# Editing a nanobody against a YCII-related domain

The target is a bacterial YCII-related domain-containing protein.

Target sequence: MENRTKSKFLVIYQDLNYDIPFTPELSDELTKKHVEHCRDLDSRGILFLCGPVMGEEKGMFILSAESLEEAEDCVNRDPFIINKCYKSYVINEIEEANAGNNYLLEKYLSGE

Starting nanobody, numbered sequentially rather than by an antibody scheme: QVQLAESGGGLVQPGGSLRLSCSASGGINFILAMGWYRQAPGKQRELVASIKSKKSSTTNYADSVKGRFTISRDNVEKRVYLEMNNLKPEDTAVYYCNAVKLIGSYWGQGTQVTVSS

Predicted complex (target, then binder):
């Protein structure tokens, strides 16, 4: 039974690093390691959604984690971050709006 | 996802010139570099020239082709070119276009270049 409260965190990888001398072999290797990282997060219940941000050369994760610190730890272990494939990232907590909470209508109407 | 189309190979005499062309289409976002590799019979595929996708003209050449080959790109159409001058019999190989993305790398089908008297 899960007794802990989890929050959603939006992570944006940015500043794609063109200074890395990527070869086909390095790209293929890092891709495999990145996917393994994603699978690990998913198996731990942390990965909500991820993918490339089309048109901006950015990466995106939505992580379900107990704290900002846990979310940052997950990001810092990504092979793309370890190898500085992106020069920076930003991370912010978000509140999920979905059908189950009526897209936060009741919260918005109450002023919370 | 990325499709690469090569052209410009052929038969040429030593000292001659050829221009190879490669166009990229499909999922072309995140392409970090494009370039040319070659493979002669019984040899491993080797880098010939590469050029980064940014507007900078950062290029890299194999030592064996420096001063004879020039890589360039057309930013509008995501094309790369290889101008090959003063061709030698040892340049005979299948030349492959390559695109390197952050996620994955992609190869063309190859075009034969033959330098023979």
């Amino acid at each position: 039974m899960e007794n802990r409260t989890k929050s959603k965190f939006l992570v944006i990888y940015q500043d794609l690093n063109y200074d890395i001398p990527f070869t086909p072999e390095l790209s293929d290797e890092l891709t495999k390691k990145h996917v393994e990282h994603c699978r690990d997060l998913d198996s731990r219940g942390i990965l909500f959604l991820c993918g490339p941000v089309m048109g901006e050369e950015k990466g995106m994760f939505i992580l379900s984690a107990e704290s900002l610190e846990e979310a940052e730890d997950c990001v810092n272990r990504d092979p793309f971050i370890i190898n500085k494939c992106y020069k920076s990232y930003v991370i912010n907590e978000i509140e999920e709006a979905n059908a189950g909470n009526n897209y936060l209508l009741e919260k918005y109407l109450s002023g919370e | 996802q990325v499709q690469l189309a090569e052209s410009g190979g052929g038969l040429v005499q030593p000292g001659g010139s050829l221009r190879l062309s490669c166009s990229a289409s499909g999922g072309i976002n995140f392409i970090l570099a494009m370039g040319w590799y070659r493979q002669a019979p019984g040899k491993q595929r080797e880098l010939v020239a590469s050029i980064k996708s940014k507007k900078s003209s950062t290029t890299n050449y194999a030592d064996s082709v420096k001063g004879r080959f020039t890589i360039s790109r057309d930013n509008v159409e995501k094309r790369v070119y290889l101008e090959m001058n003063n061709l030698k019999p040892e340049d005979t190989a299948v030349y492959y276009c390559n695109a390197v993305k952050l996620i994955g790398s992609y190869w063309g089908q190859g075009t034969q270049v033959t330098v023979s008297s």

Every structure and binding outcome described here is a computed prediction, not a measurement.

## 1. K54Y

The binder's K54, in CDR2, rests against target Y18. K54Y appears to have no effect on predicted binding, so the starting design remains the parent, the best design so far and the basis for further edits. Tyrosine keeps the Y18 contact, suggesting that a ring can stand in for lysine's hydrocarbon stem here. Binder F30 trades target P52 and K58 for E56 at no evident cost.

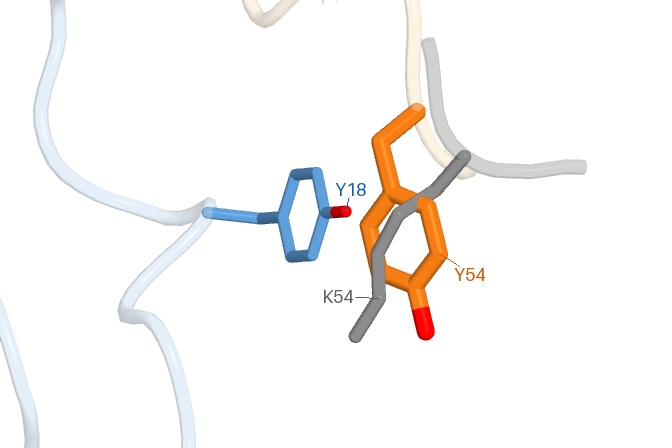
K54Y beside target Y18, with the old side chain gray, the new one orange and target residues blue. Dashes in these pictures mark polar contacts in a single prediction; the text goes by what most predictions agree on, which may be fewer bonds.

## 2. K54R+N98D+G104K

Binder K54 contacts target Y18. In CDR3, N98 grazes target P24, while G104 hydrogen-bonds through its backbone to target S27 and T31. Against the target, these edits make for a worse predicted binder and are dropped. No reliable binding arrangement emerges. Lysine might crowd the close backbone approach that glycine allows, but the edits cannot be judged separately.

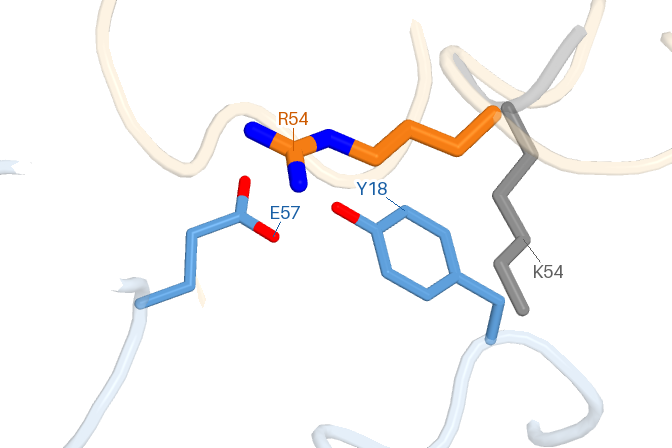
K54R overlaid on the parent's pose, near target Y18 and E57.

## 3. V100A

Binder V100, in CDR3, lies against the target loop at F22, T23 and P24. With V100A, predicted affinity increases, and this design becomes the parent. Alanine only brushes those residues and target S27, but binder A33, K55 and N98 gain contacts with target F22, Y18 and P24, respectively. Removing valine's branches may let the surrounding surface settle closer, outweighing binder L102's lost contacts with target F22 and S27.

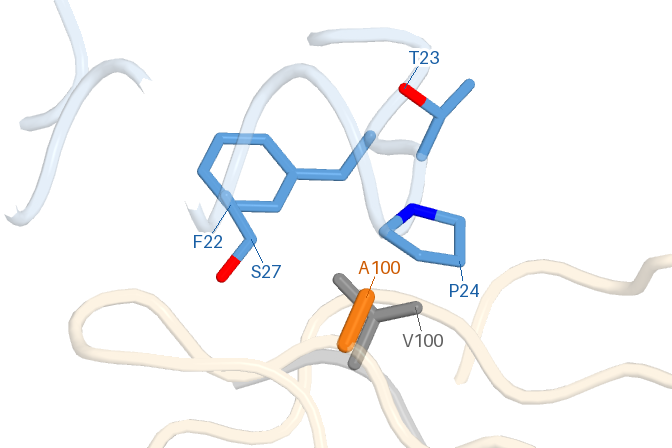
V100A with target F22, T23, P24 and S27.

## 4. A33Q

Binder A33, in CDR1, touches target F22. With A33Q, predicted binding deteriorates versus the parent, which is retained. Glutamine keeps the contact and adds a hydrogen bond to the F22 backbone, while binder K52 gains one to the backbone of target I20. These gains do not explain the decline: an extra hydrogen bond need not be a net benefit.

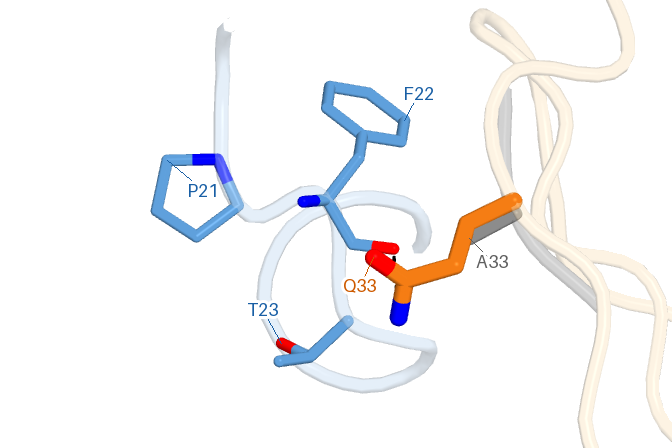
A33Q beside target P21, F22 and T23.

## 5. S53M

Binder S53, in CDR2, only skims target Y18. Swapping in methionine is expected to leave a weaker binder, so the edit is set aside. The longer side chain still hardly reaches Y18, and binder K55 loses its contact with that residue. In this setting, methionine seems to add bulk without useful packing.

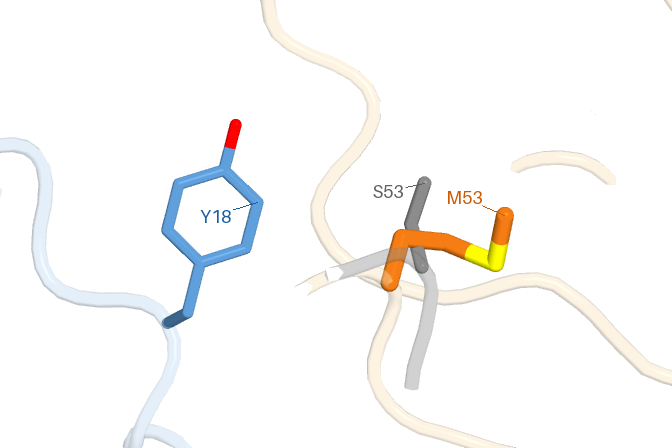
S53M near target Y18.

## 6. N98D

Binder N98 now sits against target P24. N98D gives a worse predicted binder and is not kept. Aspartate preserves the contact, binder Y37 gains a hydrogen bond to target E25, and binder A100 meets P24. Negative charge near the target's acidic E25 and D28 could be costly, but the contacts themselves offer no explanation.

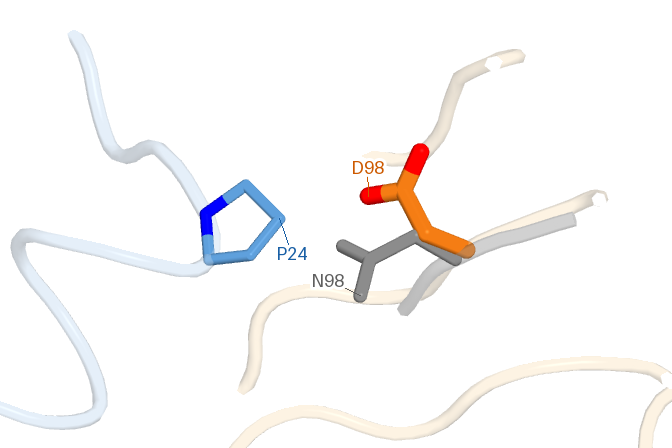
N98D against target P24.

## 7. I31Y+K101E+S105R

Binder I31, in CDR1, lightly touches target Y18 and E57. In CDR3, K101's backbone hydrogen-bonds to target S27, while S105 contacts target P24 and bonds to D28 through both backbone and side chain. Together, the edits appear to impair predicted binding severely, and the parent stays. The model finds no dependable placement. Losing serine's compact fit is one possible cause; the charge reversal at 101 and the ring at 31 are others.

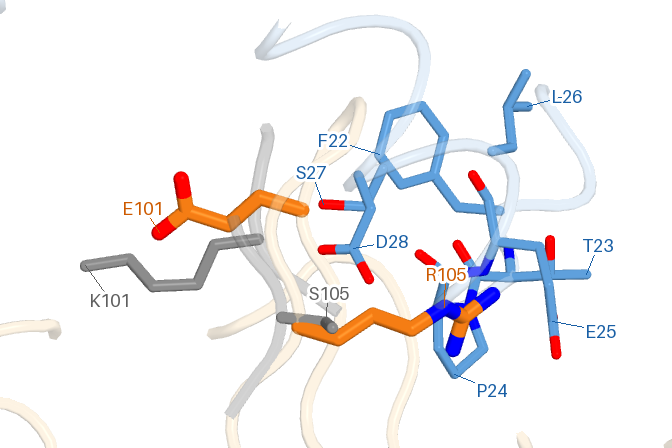
S105R and K101E overlaid on the parent's pose, along target F22 through D28.

## 8. A33Q+K52Q+S53M

Binder A33 contacts target F22, and S53 skims target Y18. Binder K52, in CDR2, lies against target D19 and hydrogen-bonds to its backbone. This combination makes for a better predicted binder and becomes the parent, with V100A retained.

Q52 meets target P21 and hydrogen-bonds to the F22 backbone, Q33 keeps the F22 contact, and M53 now nestles against Y18. Binder A100 gains target F22 and P24, although binder K54 loses a salt bridge to target E57 and binder K55 leaves Y18. A33Q and S53M each fared worse alone, so the three side chains probably fit this loop cooperatively. K52Q is never tested alone and cannot take sole credit.

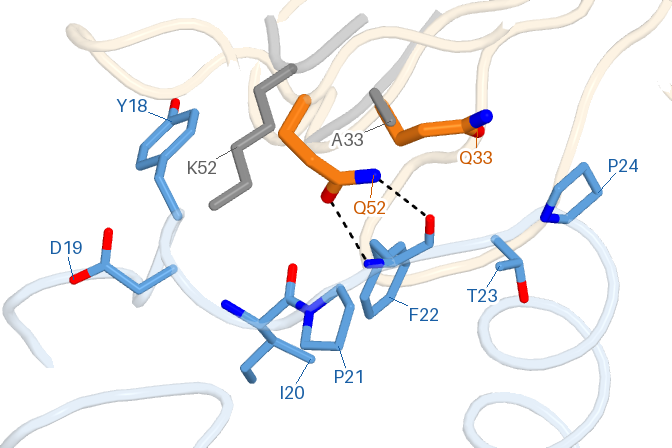
K52Q and A33Q along the target loop from Y18 to P24.

## 9. F30L+L32I+S105K

In CDR1, binder F30 contacts target P52, E57 and K58, with a backbone hydrogen bond to E57, and L32 lies against target L16, Y18 and F22. Binder S105 holds target P24 and D28. With these edits, affinity will probably fall sharply, so none is kept. The predicted placement is unreliable. Even the conservative hydrophobic swaps change shape, and disturbing both CDR1 and CDR3 may leave too little to hold the binder in position.

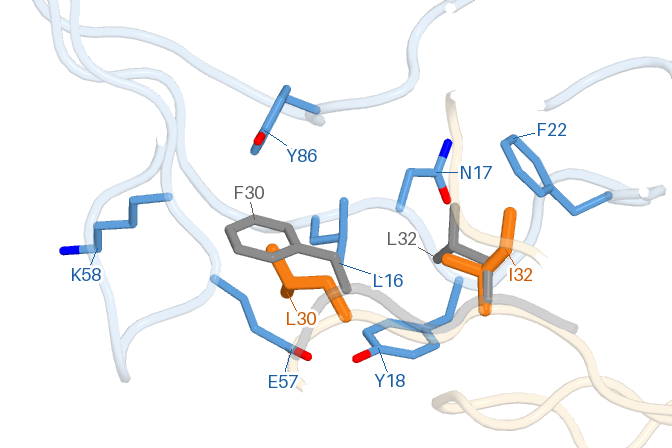
F30L and L32I overlaid on the parent's pose, near target L16, Y18, F22, E57 and K58.

## 10. K54Y

In the current parent, binder K54 touches target Y18 and D19. With K54Y, predicted binding deteriorates greatly, and lysine stays. Tyrosine keeps Y18 but loses D19. Binder F30 shifts toward target Y18 and E56, giving up P52, K58 and its backbone bond to E57. A similar shift was tolerated in design 1, so the cost seems to depend on context, perhaps because the remodelled CDR2 leaves less room for a ring.

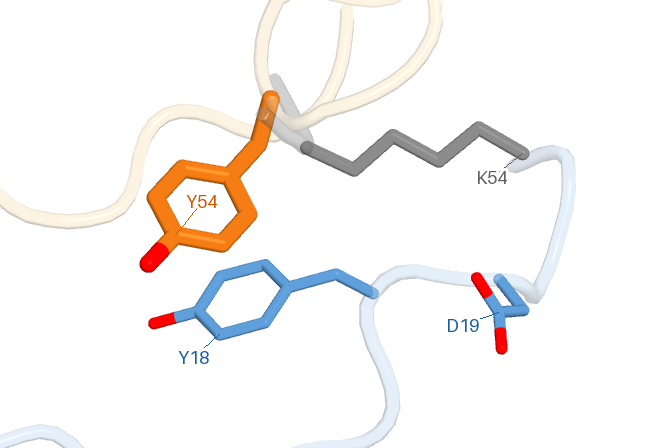
K54Y beside target Y18 and D19.

## 11. K54Y+L102Y+S105V

Binder K54 contacts target Y18 and D19, and S105 engages target P24 and D28. Binder L102, in CDR3, fits against target F80, C85 and Y86. Swapping in all three is expected to leave a much weaker binder, and the parent is unchanged. No trustworthy complex is predicted. Valine lacks serine's hydrogen-bonding hydroxyl, and tyrosine may crowd position 102, but K54Y alone is already costly in this parent.

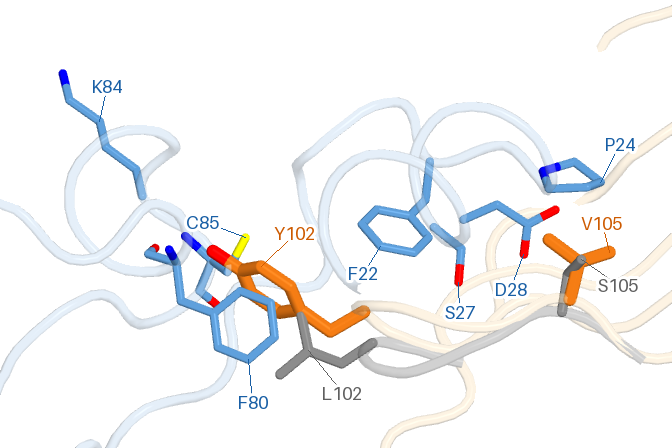
L102Y and S105V overlaid on the parent's pose, near target P24, D28, F80 and C85.

## 12. L32Y

Binder L32 sits among the hydrophobic side chains of target L16, Y18 and F22. L32Y yields a far worse predicted binder and is discarded. Tyrosine keeps L16 and F22 and hydrogen-bonds to the backbone of target N17, but loses Y18. Binder M53 also leaves Y18, and binder F30 loses target P52 and its bond to E57. The larger ring probably disrupts its neighbours' fit.

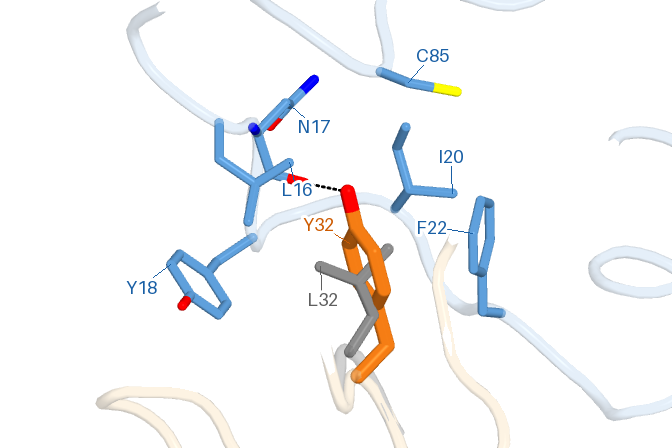
L32Y among target L16, N17, Y18 and F22.

## 13. F30Q

Binder F30 spans target P52, E57 and K58 and bonds through its backbone to E57. F30Q appears to impair predicted binding heavily and is not carried forward. Glutamine touches E57 and hydrogen-bonds to the backbone of target E56, but gives up the rest. Binder Q52 and M53 also lose their hold on the target loop. Polar contacts, even with a regained salt bridge from binder K54 to E57, seem a poor replacement for the ring's broad nonpolar face.

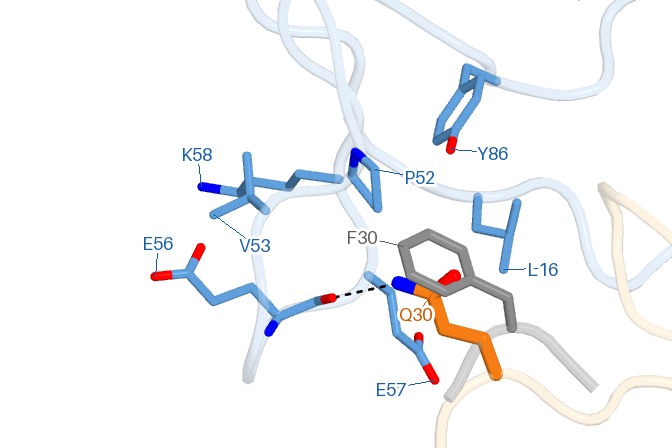
F30Q near target P52, E56, E57 and K58.

## 14. L32F+A100L+L102F

Binder L32 contacts target L16, Y18 and F22; A100 contacts target F22 and P24; and L102 contacts target F80, C85 and Y86. Enlarging all three makes for a far worse predicted binder, so the parent stands. F32 loses L16, L100 adds target T23, and F102 leaves F80 for L16, F22 and a backbone bond to target T31. All three larger side chains now touch F22, while binder Q33 loses it. Overcrowding is plausible and would agree with V100A, though no single edit can be blamed.

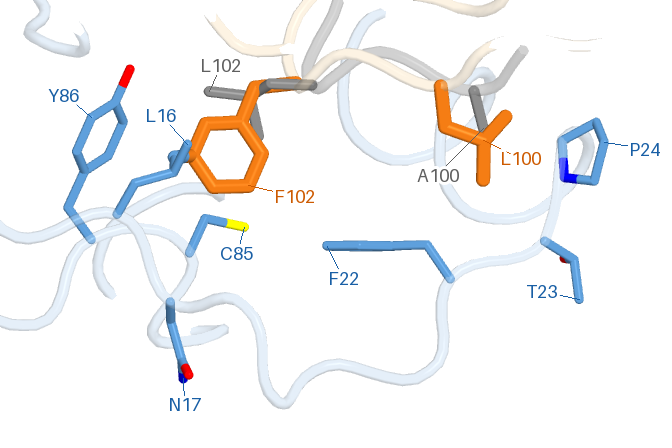
L102F and A100L near target L16, F22, P24, C85 and Y86.

## 15. I31F

Binder I31 has only glancing contact with target Y18 and E57. With I31F, affinity will probably drop steeply, and isoleucine is retained. Phenylalanine makes no consistent target contact, and neighbouring binder F30 loses target P52 and E57. New salt bridges from binder K54 and K55 to target E57 and D19 do not compensate. Position 31 may matter mainly by shaping CDR1 so that F30 sits well.

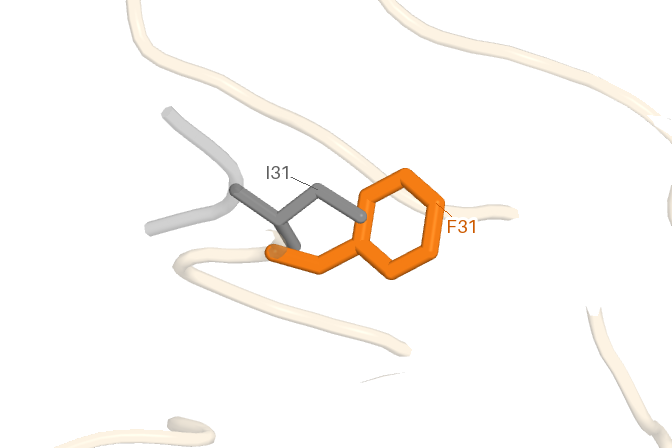
I31F, with no target residue close enough to be drawn.

## 16. F30H

Binder F30 rests on target P52, E57 and K58. With F30H, predicted binding deteriorates markedly versus the parent, so phenylalanine stays. Histidine contacts target L16, E56 and E57 and hydrogen-bonds to the backbones of the latter two, but abandons P52 and K58. Binder M53 and A100 lose contacts too. As with glutamine, a polar side chain seems to draw this position toward the target backbone at the expense of wider packing.

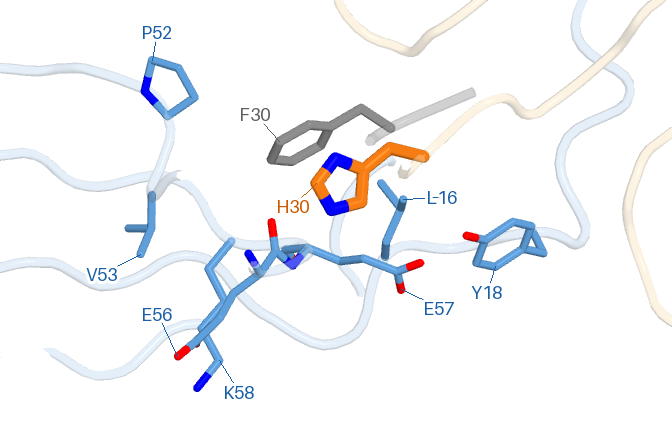
H30, from the edit F30H, near target L16, P52, E56, E57 and K58.

## 17. N98D

Binder N98 still lies against target P24. Swapping in aspartate is expected to leave a stronger binder, and this design becomes the parent. D98 keeps P24, while binder A100 loses target F22 and binder I103 loses target T31. The contacts do not account for the gain. The same edit was unfavorable in design 6, so its value apparently depends on the changes since made at 33, 52 and 53.

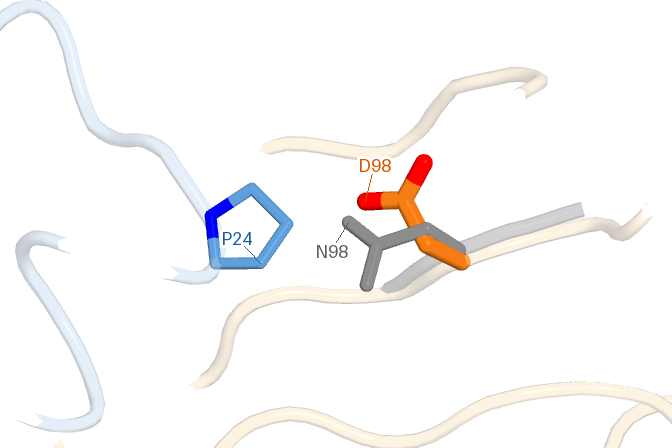
N98D beside target P24.

## 18. S105R

Binder S105 touches target P24 and hydrogen-bonds to D28 through backbone and side chain. S105R gives a far worse predicted binder and is dropped. Arginine might seem a natural partner for aspartate, but the whole pose shifts, and it instead hydrogen-bonds to target Y18 and forms a salt bridge with target E57. Binder Q52 loses target P21 and F22. The original site probably needs serine's small size and short reach.

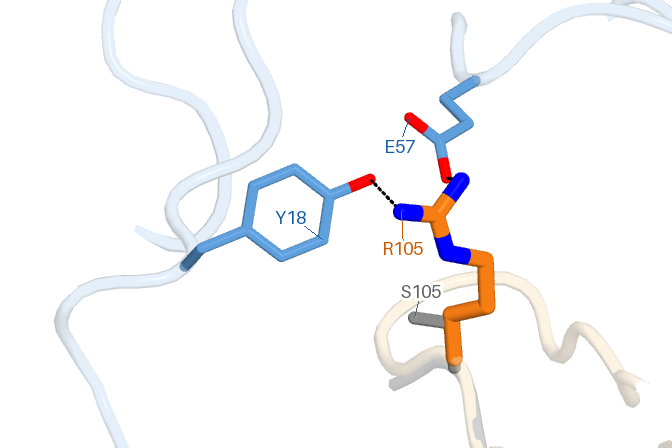
S105R near target Y18 and E57, with the old binder overlaid on the new pose.

## The final design

The best overall is design 17, carrying A33Q+K52Q+S53M+N98D+V100A. It is predicted to bind far better than the start, with a confidently modelled interface.

Final sequence: QVQLAESGGGLVQPGGSLRLSCSASGGINFILQMGWYRQAPGKQRELVASIQMKKSSTTNYADSVKGRFTISRDNVEKRVYLEMNNLKPEDTAVYYCDAAKLIGSYWGQGTQVTVSS

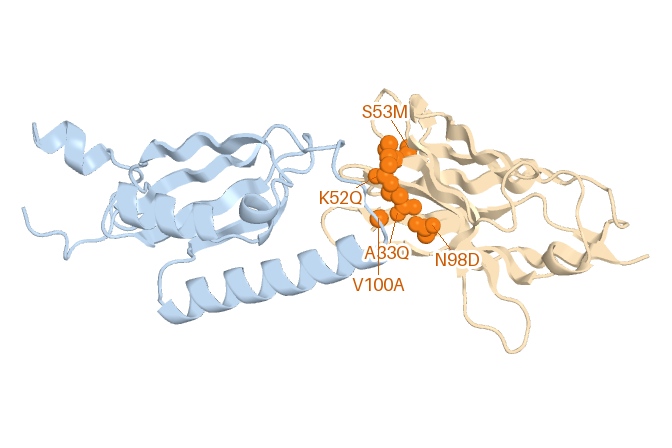
The final complex, with the target pale blue, the binder pale orange and side chains that differ from the start as orange spheres.

## What this target wants

The predictions favor closely fitted hydrophobic side chains: binder F30 against target P52, E57 and K58, and binder L32 against target L16, Y18 and F22, with I31 between them. Binder L102 and I103 cover the patch around target F80, although neither is tested alone.

Along the target loop from Y18 to P24, they favor a small alanine at binder position 100 and Q33, Q52 and M53 as a set, with neutral Q52 bonding to the target backbone. In that setting, binder K54 is preferred to tyrosine and D98 to asparagine. Binder Y37 and W107 add framework contacts with target P24.

At the target helix, the favored designs keep backbone hydrogen bonds from binder K101, G104 and S105 to target S27, T31 and D28, along with the small hydroxyl-bearing side chain at 105.

The predictions argue against polar replacements at binder position 30, aromatic rings at 31 and 32, and long, charged side chains at 105. New hydrogen bonds or salt bridges do not make up for disturbed packing in these designs, and an edit's value can reverse when the rest of the binder changes.